The binder covers a patch of a Myxococcota thioesterase made up of a β-strand, the helix beside it and several nearby residues. It is a 77-residue minibinder that pairs its first strand with the target's strand and rests its first helix against the target's helix.

Target sequence: MNPPVLHVHPVTIVESHLDTFGHVNNATYLRLFEEARWELLTAGGFGLREIQASGTGPVILEAHVRYRRELKNREQATIETSLIEYRGKIGRLRQVMKNAEGLVACDAEFVLALWDLKQRKLLAPTPAWLSLFEPRSP

Starting binder: MRLLDMDEFAERADEILRELRREFGLENFVYELHIYYDPDNPEAAVADIYVSRLGKPPILYIRIRADGEISEKRNLR

Folding the sequences together gives this model.
């Protein structure tokens, strides 16, 4: 059973996403996934200002990315974000980028944690942090 | 001398992935990128690239270190 989708982020593929051969660069996929995560975090009260004030915020420890299909210039894609699990200090997110036909172009898993910027250590998740990963009512 | 940040690391991996896509194509191959990053020890960061046929074990493995250098390249069977 797939975990519930927490957030759907629309993406329009544009010329700045493409290399000179008309392909989306692999680094661009990671940046788009990151943008989708920032939307989720910001909506849940963990935007940049809150992170700076608290001195704690997300850190990505691992990225596991599979490239399946190319995206076309001006294609309307989506990024779906879901929580695979949160065990101890370590969370695992799944992000799926679908093309205009609803087919998976790129999927990824990100291992993340709450990080103390000053003490440089992983933190146990707070209830507020965990609430980011609760499904929202339709 | 200069260590790559996460975005630069991904861009370095992209150069290699682009070459692999030219060699193997997209039709019957899956490309995977696995980045392992420790913010407290960025010099230990690595990125692993795998090429596999759909539904099969990888046929090629490449490891990139935090300075952008390829430290391992192996054909797998």

All structures and binding effects here are computed, and none has been tested by experiment. Each step makes substitutions in the reference, the best binder found so far.

## Step 1: R18Q and E32M

Q: Binder helix residue R18 forms a salt bridge with target D19, and binder strand residue E32 lies against target R66. Is R18Q with E32M predicted to outperform the reference?

A: No, it underperforms badly and is dropped. The model finds no reliable bound arrangement. Losing two charges that complement the target may be responsible, but their effects cannot be separated.

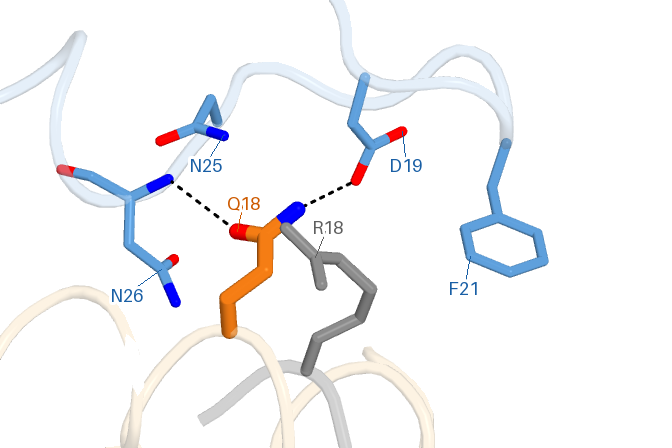
R18Q with target D19, F21, N25 and N26, showing the old side chain in gray, the new in orange and target residues in blue. Dashes in these pictures mark polar contacts in a single prediction; the text goes by what most predictions agree on, which may be fewer bonds.

## Step 2: R21M and H34Y

Q: Binder helix residue R21 hydrogen-bonds to target N26, while binder strand residue H34 touches and hydrogen-bonds to target H64. With R21M and H34Y, is predicted binding tighter or looser?

A: Looser, so the reference stays. Y34 preserves the histidine's interactions, but M21 has no stable contact. The lost hydrogen bond plausibly outweighs gains elsewhere on the binder helix, though either substitution could contribute.

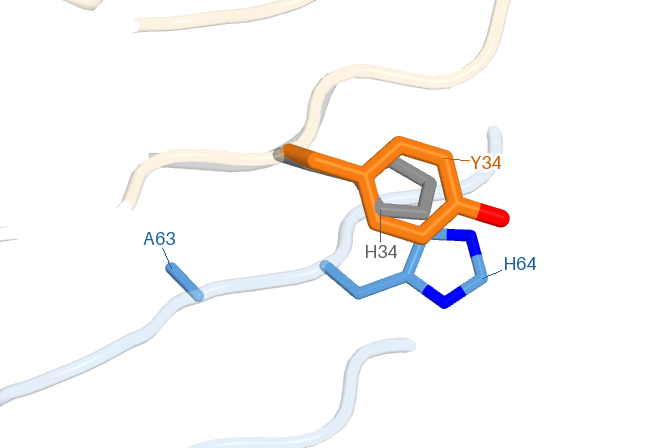
H34Y with target A63 and H64.

## Step 3: M6L

Q: Binder helix residue M6 only grazes target I60. Is M6L predicted to be beneficial, detrimental or neutral?

A: Neutral, and M6 stays. Leucine settles against target I60 and binder A10 meets target L30, but this extra nonpolar contact apparently adds little.

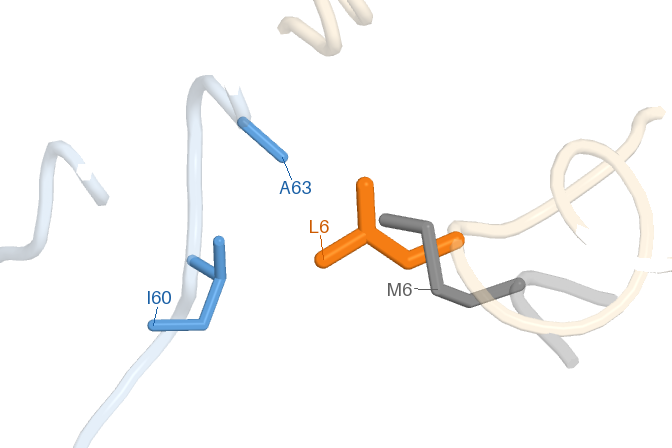
M6L with target I60 and A63.

## Step 4: I35M

Q: Binder strand residue I35 shares a backbone hydrogen bond with target A63. Does I35M outperform the reference in modeled binding?

A: No, it underperforms and is discarded. Methionine keeps that bond and adds packing against A63. Despite other gains, binder D14 loses a hydrogen bond to target N26, and binder Y36 loses contact with target H64. The β-branched isoleucine may support the strand better.

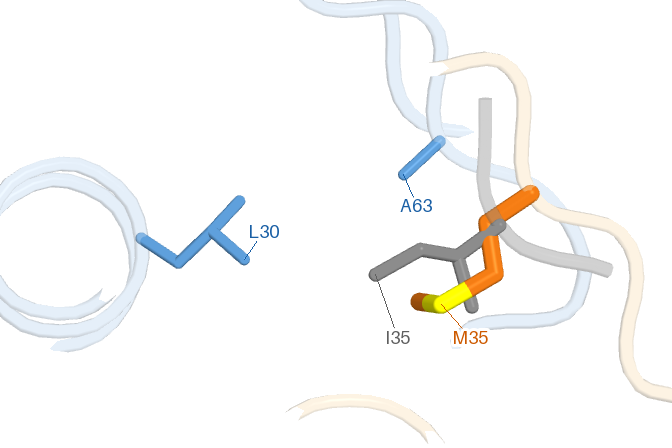
I35M with target L30 and A63.

## Step 5: L26K

Q: Binder loop residue L26 rests against target E70. Is the L26K variant expected to bind more tightly or more loosely?

A: Neither; it does about as well, and L26 stays. Lysine touches E70 without forming a salt bridge. One appears between binder E11 and target R31, with no evident net benefit.

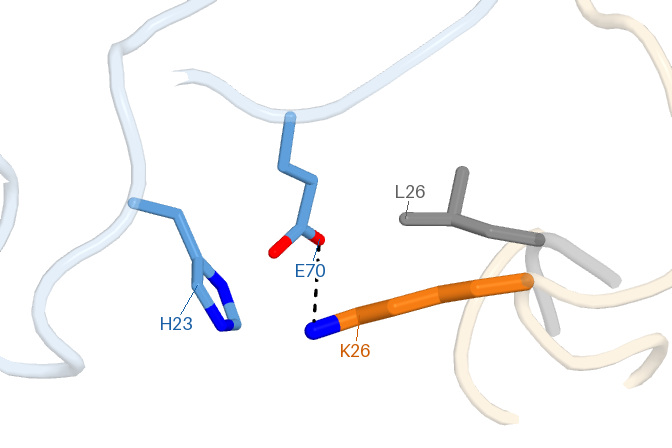
L26K with target H23 and E70.

## Step 6: D14W and R22V

Q: On the binder helix, D14 touches target N25 and N26, hydrogen-bonding to the latter's backbone and side chain, while R22 brushes target F21. Is the prediction for D14W with R22V beneficial, detrimental or neutral?

A: Detrimental, so neither is kept. Tryptophan lies against target N26, A27 and L30 without those bonds, and valine makes no lasting contact. Aspartate suits the exposed backbone amides at the start of a helix, as on the target here, so its loss is the likelier cause.

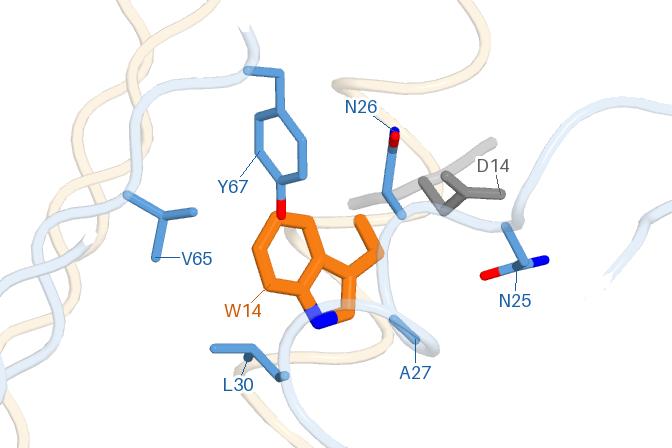
D14W with target N25, N26, A27, L30, V65 and Y67.

## Step 7: L17E

Q: Binder helix residue L17 sits against target N26 and Y67. Is L17E predicted to outperform the reference?

A: Yes, and it becomes the new reference. Glutamate hydrogen-bonds to N26, whose amide probably prefers a polar partner here. Binder A10 also gains contact with target N26 and L30, and binder E32 forms a salt bridge with target R66.

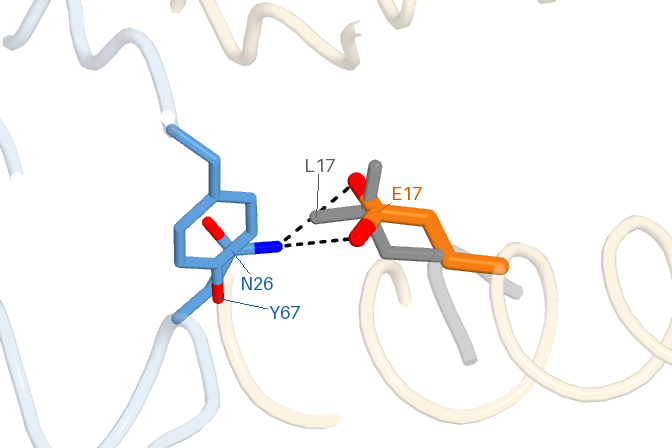
L17E with target N26 and Y67.

## Step 8: Y36H

Q: Binder strand residue Y36 lies across target E62 and H64. Does Y36H tighten or loosen modeled binding?

A: It loosens it, so tyrosine stays. Histidine only skims target L61, E62 and H64. Binder E32 loses its salt bridge, and binder H34 its hydrogen bond to H64. The larger ring may help organize this row of side chains.

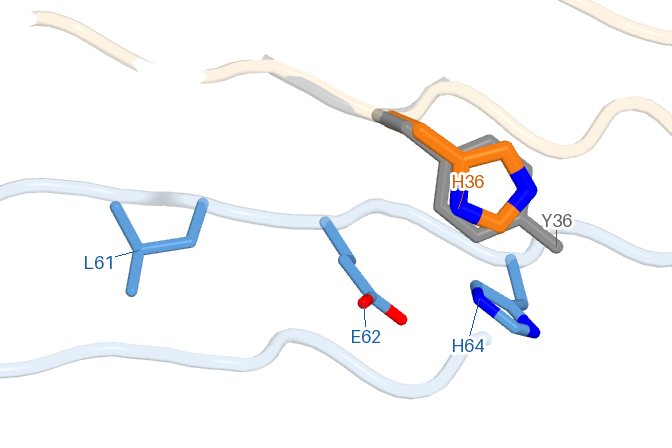
Y36H with target L61, E62 and H64.

## Step 9: Y31K and D40E

Q: Binder strand residue Y31 pairs backbones with target Y67, and binder loop residue D40 forms a salt bridge with target R120. Which predicted label fits Y31K with D40E: beneficial, detrimental or neutral?

A: Beneficial, and both join L17E in the reference. K31 keeps the backbone bond and also leans on Y67, while E40 trades the salt bridge for contact with target W115. Binder M6 now meets target L61 and E62. Added packing may explain the gain, but neither substitution can be credited alone.

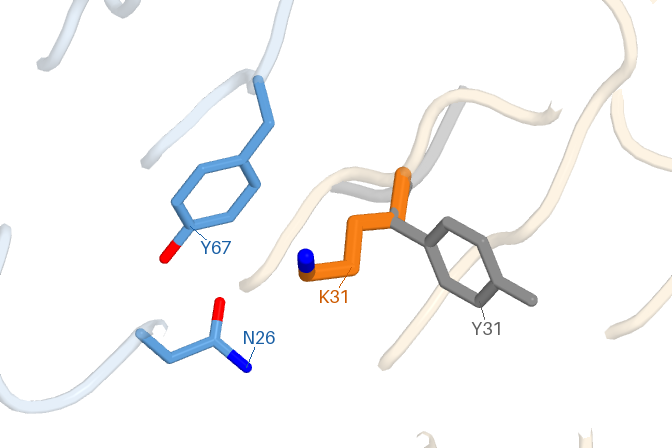
Y31K with target N26 and Y67.

## Step 10: P39I

Q: Binder loop residue P39 nestles against target V59, L61 and W115, and its backbone hydrogen-bonds to target R120. Does P39I beat the reference in computed binding?

A: No, it underperforms, and proline stays. Isoleucine touches the same nonpolar residues but loses the hydrogen bond. Binder Y37 gains packing with target L61, while binder M6 leaves target L61 and E62. Proline's rigid ring probably holds the loop in a useful shape.

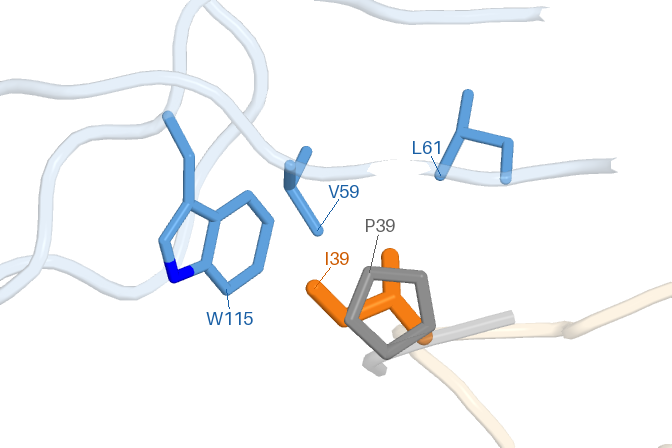
P39I with target V59, L61 and W115.

## Step 11: A10V and L33S

Q: Binder helix residue A10 touches target N26, A27 and L30. Binder strand residue L33 touches target N26 and pairs backbones with target V65. Is A10V with L33S expected to bind more tightly or more loosely?

A: Far more loosely, and both are dropped. No dependable complex emerges. Valine may crowd the target helix, serine may leave a cavity, or both.

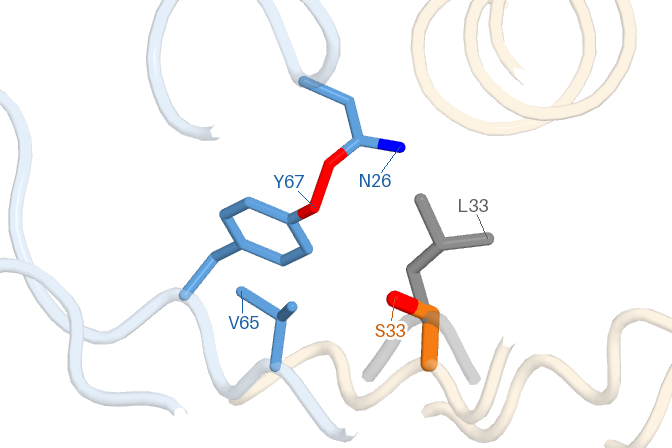
L33S with target N26, V65 and Y67.

## Step 12: L33Y

Q: Binder L33, beside target N26 and backbone-bonded to target V65, now changes alone. Is L33Y predicted to be beneficial, detrimental or neutral?

A: Strongly detrimental, so leucine stays. The binder again cannot be placed reliably, leaving no contacts to interpret. Tyrosine may be too bulky or too polar for this space.

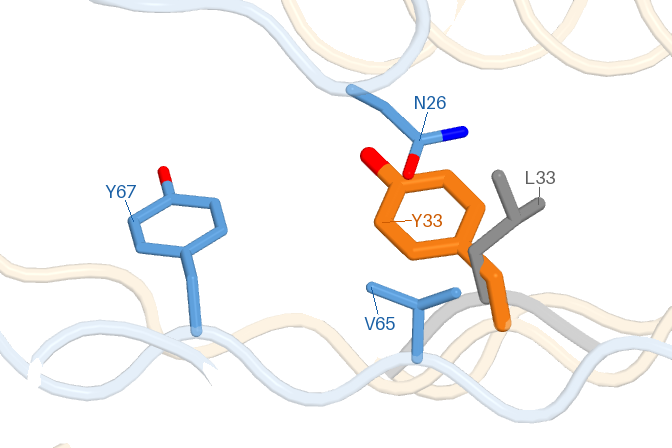
L33Y with target N26, V65 and Y67.

## Step 13: A10H

Q: Binder A10 presents a methyl group to the target helix at N26, A27 and L30. Is A10H predicted to outperform the reference?

A: No, it falls far short and is discarded. Histidine touches A27 and L30 but not N26. Binder M6 loses target L61 and E62, although binder E40 gains a hydrogen bond to the backbone of target L122. The ring probably shifts how the helices meet.

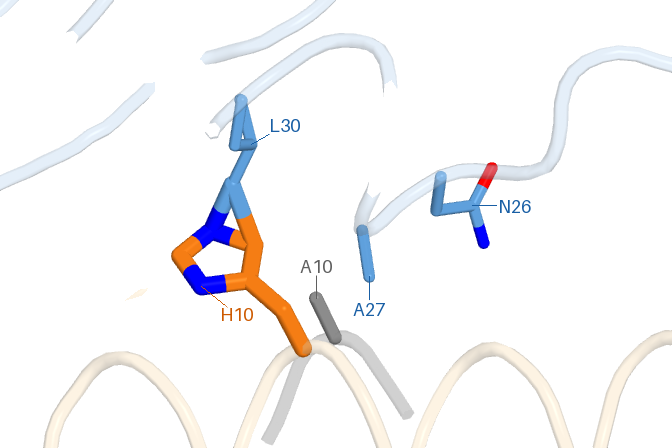
A10H with target N26, A27 and L30.

## Step 14: E32I

Q: Binder strand residue E32 lies along target R66 and forms a salt bridge with it. Is predicted binding tighter or looser with E32I?

A: Looser, so glutamate stays. Isoleucine makes only glancing contact with target H64, V65 and R66. Its preference for strands apparently cannot make up for glutamate's reach and charge.

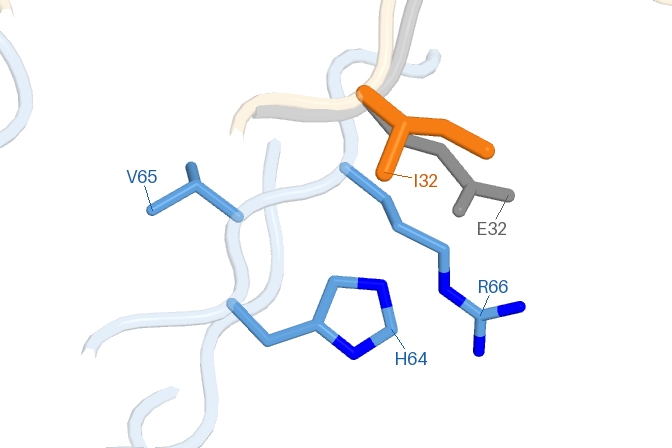
E32I with target H64, V65 and R66.

## Step 15: A10L

Q: A10L places a longer nonpolar side chain where the binder helix meets target N26, A27 and L30. Is its computed effect beneficial, detrimental or neutral?

A: Strongly detrimental, and alanine stays. Leucine retains only A27 and L30. Binder L3 reaches target I60, but binder M6 loses its contacts with target L61 and E62, and binder H34 its hydrogen bond. Since histidine fares similarly, size seems to matter more than polarity.

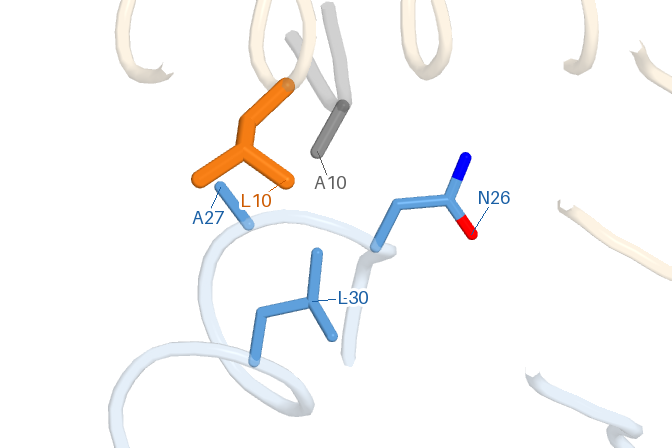
A10L with target N26, A27 and L30.

## Step 16: V30I

Q: Binder strand residue V30 lightly brushes target Y67. Does V30I outperform the reference in modeled binding?

A: Yes, and it is carried forward. Isoleucine fits against target N26 and Y67, and binder L33 now reaches Y67 too, although binder A10 loses target N26 and L30. The extra carbon likely fills a gap while preserving the β-branching that suits a strand.

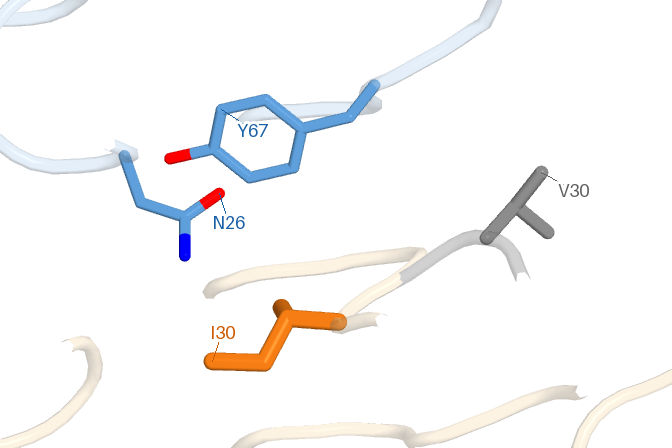
V30I with target N26 and Y67, the old binder superimposed on the new pose.

## Step 17: A10Y and E40I

Q: Binder helix residue A10 now touches target A27, and binder loop residue E40 touches target W115. Do A10Y and E40I make predicted binding tighter or looser?

A: Much looser, so neither is kept. Tyrosine contacts target A27 and L30, and isoleucine still meets W115. Binder L26 gains target F21, but binder E17 and I30 lose their interactions with target N26, and binder F29 leaves target H23. Crowding at position 10 would fit the earlier steps, though E40I may contribute.

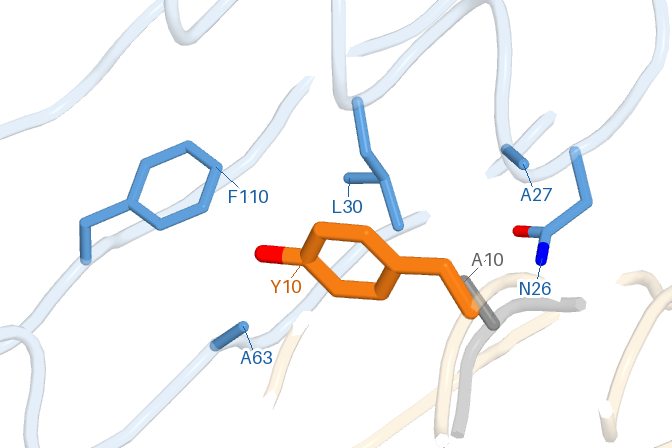
A10Y with target N26, A27, L30, A63 and F110.

## The resulting design

The best design carries L17E, V30I, Y31K and D40E, and is predicted to bind far better than the start, with a confidently modeled interface.

Final binder: MRLLDMDEFAERADEIERELRREFGLENFIKELHIYYDPENPEAAVADIYVSRLGKPPILYIRIRADGEISEKRNLR

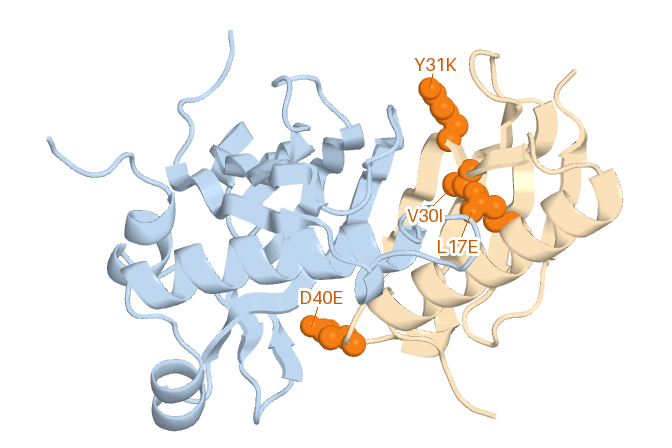
The final complex, with the target pale blue, the binder pale orange and the side chains changed from the start as orange spheres.

The predictions favor a binder strand whose positions 31, 33, 35 and 37 pair backbones with target Y67, V65, A63 and L61. Along it, they favor isoleucine at 30 and leucine at 33 against target Y67, glutamate at 32 beside target R66, isoleucine at 35, and tyrosine at 36 across target E62 and H64. In the following binder loop, proline at 39 suits the nonpolar patch of target V59, L61 and W115. Binder K31 and E40 are supported only as a pair.

On the binder helix, the predictions favor hydrogen-bond acceptors at 14 and 17 for target N26, and a small alanine at 10 facing target A27. They argue most strongly against bulk at binder position 10, tyrosine at 33, and removing the charges at 18 and 32 together.